# Mutations in a minibinder against an Exo70 family protein

The binder covers a largely helical surface of an exocyst subunit Exo70 family protein from Noccaea caerulescens, where nonpolar side chains lie among polar and positively charged ones. Its 65 residues form three helices and adjoining loops. All structures and binding outcomes here come from computation rather than experiment.

Target sequence: MIANGMISSTIYKKLRKKVIVDAFSRLGFEKLNSTQMMKLEWEIKKWMPVTTVAVTTLFNGERILCDHIFSSSVVESSFVEITLESALNLFVLPITVAKCRKTAEKIYPTLDVYQTILHLIPKIEQIFSYDLTASVRSQAAESLEKLRRIRECYDDKIPIADSRWRSPSAHEVCHELHRLPR

Starting binder: MAEIFKDAEDIIEDVKKGGKPRIRSPRDFFEDLGIDDDEELIDLIEVFLKGILESIQETVEFLER

Structure prediction before any mutation:
Amino acid sequence: MIANGMISSTIYKKLRKKVIVDAFSRLGFEKLNSTQMMKLEWEIKKWMPVTTVAVTTLFNGERILCDHIFSSSVVESSFVEITLESALNLFVLPITVAKCRKTAEKIYPTLDVYQTILHLIPKIEQIFSYDLTASVRSQAAESLEKLRRIRECYDDKIPIADSRWRSPSAHEVCHELHRLPR
Amino acid sequence: MAEIFKDAEDIIEDVKKGGKPRIRSPRDFFEDLGIDDDEELIDLIEVFLKGILESIQETVEFLER
Repeated sequence: MIANGMISSTIYKKLRKKVIVDAFSRLGFEKLNSTQMMKLEWEIKKWMPVTTVAVTTLFNGERILCDHIFSSSVVESSFVEITLESALNLFVLPITVAKCRKTAEKIYPTLDVYQTILHLIPKIEQIFSYDLTASVRSQAAESLEKLRRIRECYDDKIPIADSRWRSPSAHEVCHELHRLPR
Repeated sequence: MAEIFKDAEDIIEDVKKGGKPRIRSPRDFFEDLGIDDDEELIDLIEVFLKGILESIQETVEFLER
């Protein structure tokens, strides 16, 4: 009985991890460096809806399934085994965005990433609340802090309320924000 | 934004009751994100979401046996 339960548990975790890994691999995110901002803006456009769906549905669903399936003694390690690698990989993009050279084209996509993480933080903290998942919370929080500091470099030039609502426009793309005449 | 899609808990409950999961219109979600004019991206996200929902449904059905 116990050995059969362990075998079923091992098979379950492997299958759930494979489903998650395969789902992200089909999305085709490119590995980018900080000098490829044009491709990074395209990757941000994909990253925002993917991350919103992943947190609210995929990872949230895995947490709820794990809590139903596994006893309290193994639920944390099982959830980590299924989700941690994919979750950490998903939050690499905000770190890359924070490291990019800042131009007018980069500030508005940067603010979009900031706003996305800010809105998802309560869910991220709820879903990845285990001690062994602290790295996901820390990576999201560090990304948010770095992006907040970038936003603050432009606060006296761009009102916060205006920037959180807007997609970049052709006008805004034509200016280098670190040289704002305003 | 989380308000556009059902919570994962709601999805699991729907499946346990023998119903098919319901999601709110993905088009409203895409409008909120400003991607409603990019059909390739919309299709990509819809396939991603559908795969997630089908996987949850199959898992819950297995556990209910």

Each variant is built on, and compared with, the best design so far, called the parent sequence. Residues belong to the binder unless marked as the target's.

## Glutamate 9 to isoleucine, lysine 16 to threonine, leucine 44 to tyrosine

Judged against the parent sequence, these mutations confer greatly diminished predicted binding. In the parent, Leu44 of helix 3 rests against target Leu27 and Lys46, while Glu9 and Lys16 of helix 1 only graze the target. Tyrosine may crowd its site, but the variant has no reliable pose in which to check this.

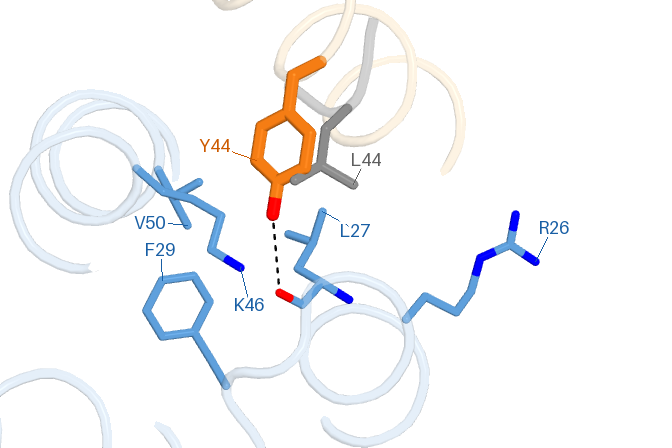
Leucine 44 to tyrosine near target Leu27, Lys46 and Val50, with the old side chain gray, the new one orange and target residues blue. Dashes in these pictures mark polar contacts in a single prediction; only those that persist from model to model count as bonds in the text.

## Isoleucine 45 to methionine, phenylalanine 62 to leucine

This variant is predicted to bind about as strongly as the parent sequence, which is retained. In helix 3, flexible Met45 keeps isoleucine's contacts with target Pro49 and Val50 and adds Val53. Leu62 meets target Ile7, where phenylalanine had no steady partner. Ile35 leaves target Lys45, perhaps offsetting these gains.

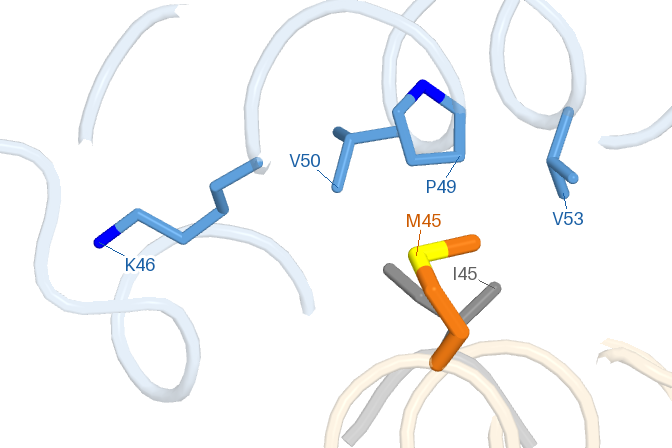
Isoleucine 45 to methionine beside target Pro49, Val50 and Val53.

## Alanine 8 to leucine, leucine 41 to phenylalanine, leucine 44 to phenylalanine, leucine 63 to alanine

As a result of these mutations, much predicted affinity is lost. The parent sets Ala8 against target Asn60, Leu41 and Leu44 around target Lys46, and Leu63 against target Ile69. Three side chains grow and one shrinks, so crowding and lost packing are both plausible, but no dependable pose emerges to distinguish them.

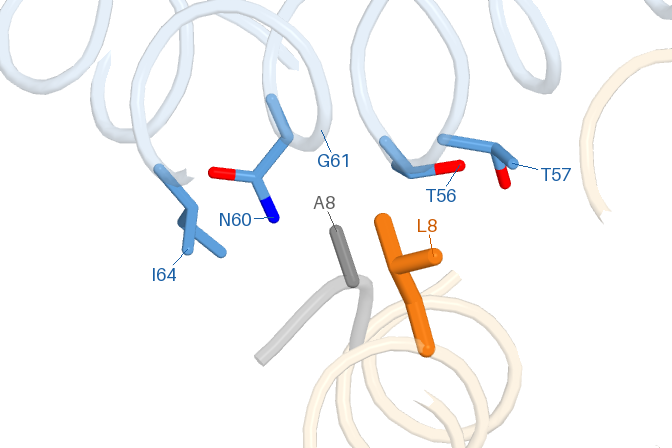
Alanine 8 to leucine near target Thr56, Thr57 and Asn60.

## Alanine 2 to isoleucine, phenylalanine 5 to valine, glutamate 9 to leucine, isoleucine 11 to leucine

Under these mutations, the interface is expected to become far weaker, and the binder cannot be placed with confidence. Of the original residues, only Phe5, in the opening loop, packs firmly, against target Val53. Valine's shorter reach may matter, although the other changes cannot be excluded.

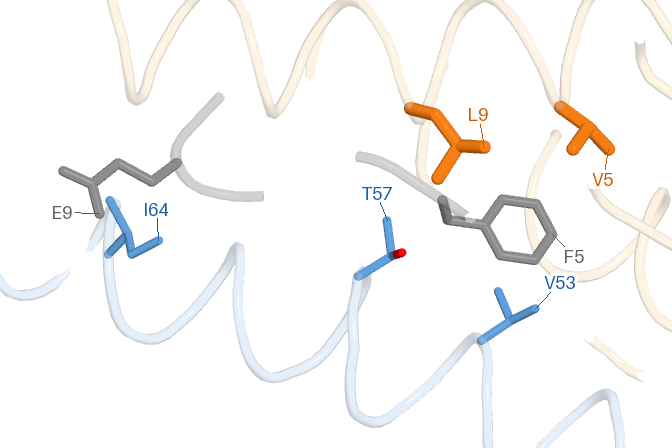
Phenylalanine 5 to valine and glutamate 9 to leucine, with the variant laid onto the parent's pose near target Val53, Thr57 and Ile64.

## Aspartate 7 to tyrosine, phenylalanine 29 to arginine, leucine 63 to tyrosine

Our model estimates that these mutations sharply diminish binding, leaving the pose uncertain. Tyrosine cannot reproduce Asp7's salt bridge to target Lys123, and it is bulkier than the Leu63 that meets target Ile69. Arginine puts a charge where Phe29 of helix 2 covers target Pro49, Thr52 and Val53, probably a poor match for that mostly nonpolar patch.

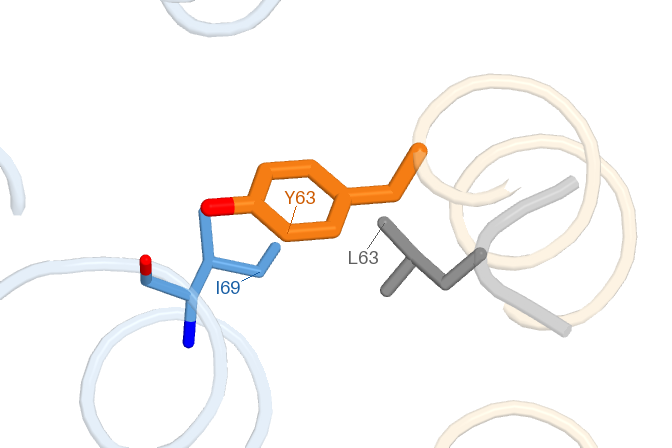
Leucine 63 to tyrosine, with the variant laid onto the parent's pose beside target Ile69.

## Glutamate 40 to leucine, phenylalanine 48 to leucine, isoleucine 52 to leucine

These helix 3 mutations give a much worse predicted binder, without a trustworthy pose. The parent's Phe48 spans target Ala23, Phe24, Leu27, Val50 and Val53, and Ile52 meets target Thr57 and Leu58, while Glu40 has no steady partner. Leucine is hydrophobic but may be too small to replace the aromatic ring.

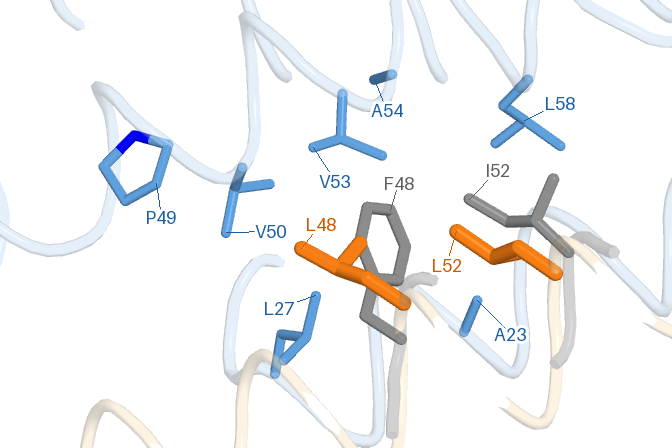
Phenylalanine 48 to leucine and isoleucine 52 to leucine among target Ala23, Leu27, Val50, Val53 and Leu58.

## Lysine 6 to leucine, isoleucine 56 to leucine

Relative to the parent sequence, this pair confers improved predicted binding. Both original residues only brush the target. Leu56 of helix 3 now reaches nonpolar target Leu65, while Leu6 and Ala8 form backbone hydrogen bonds to target Thr56, suggesting a better-seated opening loop. Although Asp38 loses its salt bridge to target Lys45, this variant becomes the parent sequence.

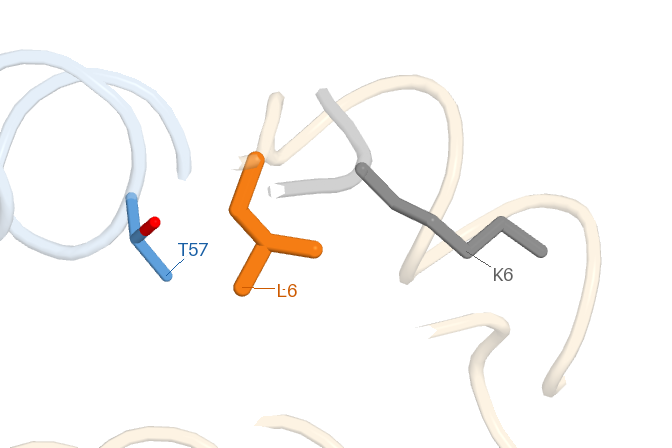
Lysine 6 to leucine beside target Thr57.

## Leucine 41 to phenylalanine, phenylalanine 48 to alanine, serine 55 to glutamate

This variant is predicted to bind far more weakly than the parent sequence. Ala48 retains only target Leu27 from the ring's former partners and adds target Arg26, probably leaving the hydrophobic patch underfilled. Phe41 trades target Lys45 for Pro49. Glu55 replaces a hydrogen bond to target Arg16 with a salt bridge, which does not rescue the combination.

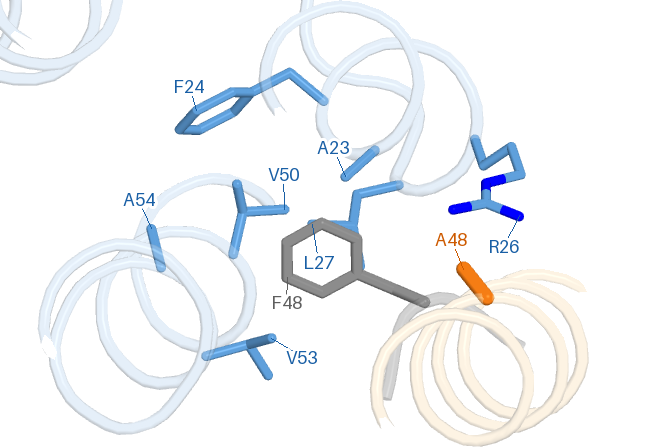
Phenylalanine 48 to alanine among target Ala23, Phe24, Leu27, Val50 and Val53.

## Alanine 8 to glycine, phenylalanine 62 to leucine

With this pair, predicted affinity is lost. Gly8, in helix 1, gives up alanine's backbone bond to target Thr56 and its packing on target Thr57. Neighboring Asp7 releases target Asn60 and Lys123, and Leu62 misses target Ile7, which Phe62 touches in the current parent. Either mutation could be responsible.

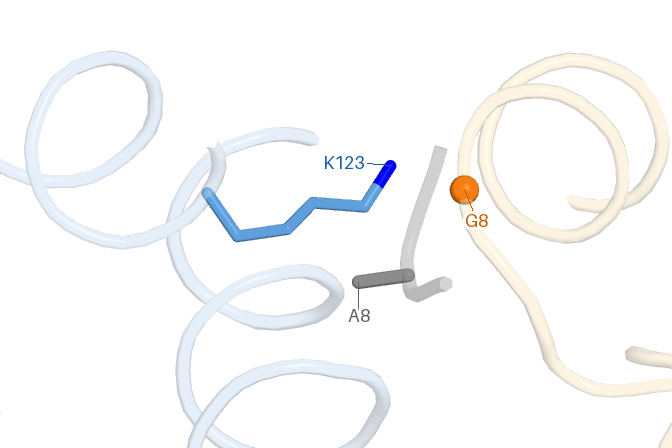
Alanine 8 to glycine, with the parent laid onto the new pose near target Lys123.

## Aspartate 7 to asparagine, alanine 8 to phenylalanine, glutamate 9 to methionine, glutamate 64 to glutamine

Under these mutations, the modelled interface becomes much weaker. Neutral Asn7 and Met9 lose the acidic residues' bonds to target Asn60 and Lys123, while position 64 stays out of contact. Phe8 lies against target Thr57 and Gly61, but the pose shifts and the backbone bonds to target Thr56 disappear. The ring may be too large for this close approach.

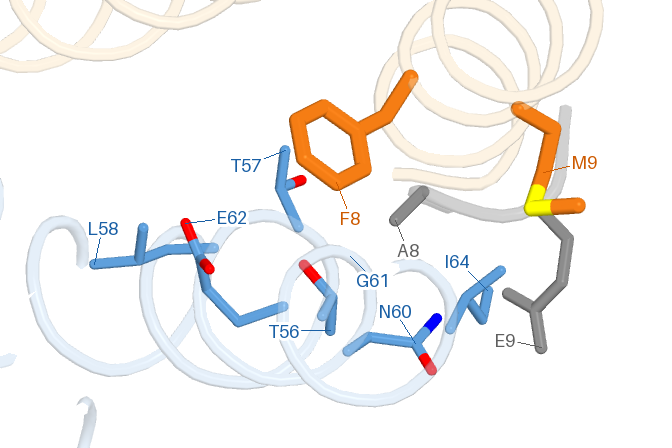
Alanine 8 to phenylalanine and glutamate 9 to methionine near target Thr57, Asn60, Gly61 and Ile64.

## Alanine 8 to glycine, phenylalanine 29 to leucine, leucine 49 to methionine

Our model estimates that these mutations boost binding, and they enter the parent sequence. This time Gly8 keeps the backbone bond to target Thr56, so its effect appears to depend on context. Leu29 holds target Pro49 and Thr52 but releases Val53, which the longer Met49 of helix 3 now covers. Ile12 also gains target Gly61 and Leu65, suggesting that helix 1 settles closer.

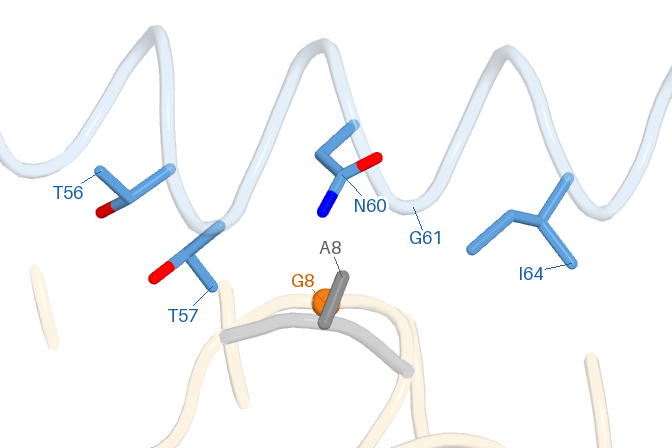
Alanine 8 to glycine beside target Thr56, Thr57 and Asn60.

## Leucine 6 to tyrosine, leucine 56 to tyrosine

Two tyrosines make a worse predicted binder. Tyr6 preserves the parent's backbone bond, now to target Thr57. Whereas Leu56 touches target Gly61, Tyr56 also reaches target Arg16, Leu58 and Leu65 and hydrogen-bonds to the target backbone. Ile35 loses target Lys45, but the contacts do not readily explain the decline.

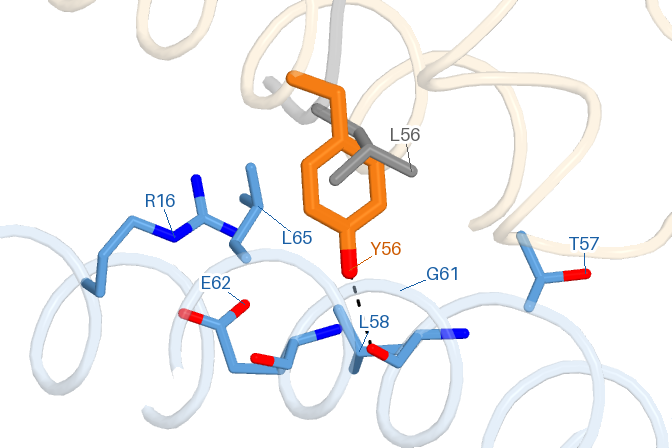
Leucine 56 to tyrosine among target Arg16, Leu58, Gly61, Glu62 and Leu65.

## Glutamate 9 to isoleucine, leucine 41 to proline, leucine 63 to histidine

Compared with the parent sequence, these mutations confer greatly diminished predicted binding. Pro41 abandons leucine's contacts with target Trp42, Lys45 and Lys46 and may distort helix 3. Ile9 loosens from target Ile64, and the backbone bonds from Leu6 and Gly8 vanish. His63 still meets target Ile69, though with a more polar side chain.

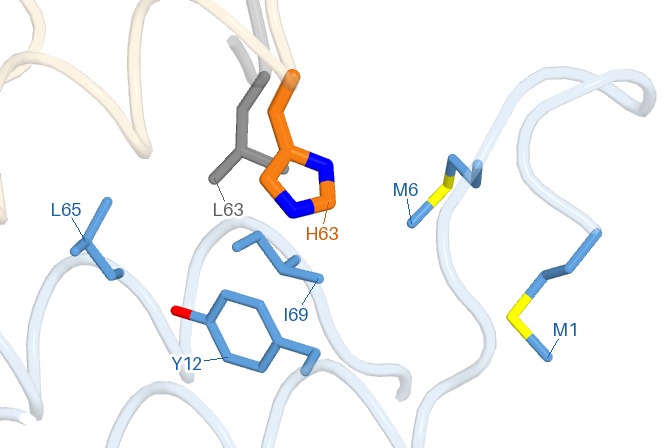
Leucine 63 to histidine near target Tyr12, Leu65 and Ile69.

## Aspartate 7 to threonine, leucine 44 to glutamate, isoleucine 45 to methionine, glutamate 64 to glutamine

This variant is predicted to bind more strongly than the parent sequence and replaces it. Glu44 exchanges nonpolar packing for a salt bridge with target Lys46, and Met45 adds target Val50 to its Pro49 contact. Thr7 gives up the salt bridge to target Lys123, but Gly8 and Glu9 gain backbone bonds to target Asn60, which may compensate. Position 64 remains away from the target.

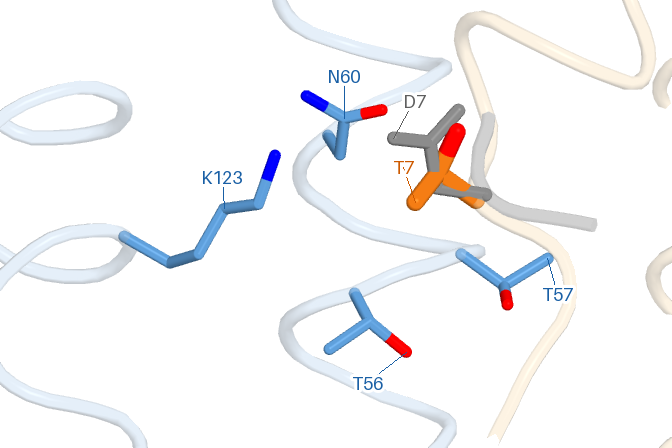
Aspartate 7 to threonine near target Thr56, Thr57, Asn60 and Lys123.

## Phenylalanine 5 to methionine, aspartate 37 to methionine, methionine 49 to leucine, leucine 56 to valine

Following these mutations, predicted affinity falls steeply. Met5 loses the ring's packing on target Thr52 and Thr56, and the shorter Val56 no longer reaches target Gly61. Leu49 still meets target Val53, while loop position 37 goes from marginal to no steady contact. Lost packing at positions 5 and 56 is a plausible cause.

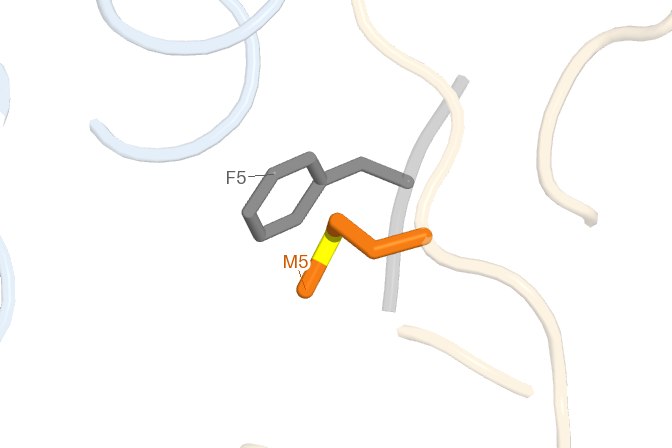
Phenylalanine 5 to methionine, with the parent laid onto the new pose and no target residue close enough to draw.

## The final design and what the target favors

The best design carries Leu6, Thr7, Gly8, Leu29, Glu44, Met45, Met49, Leu56 and Gln64. It has a confidently modelled interface and far better predicted binding than the starting binder.

Final binder: MAEIFLTGEDIIEDVKKGGKPRIRSPRDLFEDLGIDDDEELIDEMEVFMKGILESLQETVEFLQR

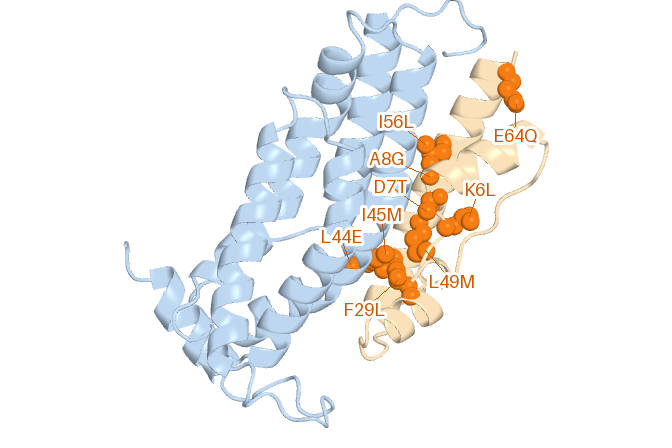
The final complex, with the target pale blue, the binder pale orange and side chains that differ from the start as orange spheres.

Because mutations always come in groups, preferences at single positions remain inferences. The predictions favor a hydrophobic face on helix 3, with aromatic Phe48 between target Ala23, Phe24, Leu27, Val50 and Val53, flanked by flexible Met45 and Met49 and aliphatic Leu41, Ile52, Leu56 and Leu63. Nonpolar Leu29, Phe30, Leu33 and Ile35 surround target Pro49. Polar partners suit the target's basic residues: Glu44 for Lys46, and the hydroxyls of Ser55 and Thr59 for Arg16.

Near the binder's N-terminus, the predictions favor aromatic Phe5, aliphatic Ile12 and a small residue at position 8, which appears to let the backbone bond to target Thr56, Thr57 and Asn60. They disfavor combinations that shrink Phe48, replace Phe5, Leu41 or Leu63, enlarge position 8, make position 9 hydrophobic, or put aromatic rings at 44 or 56.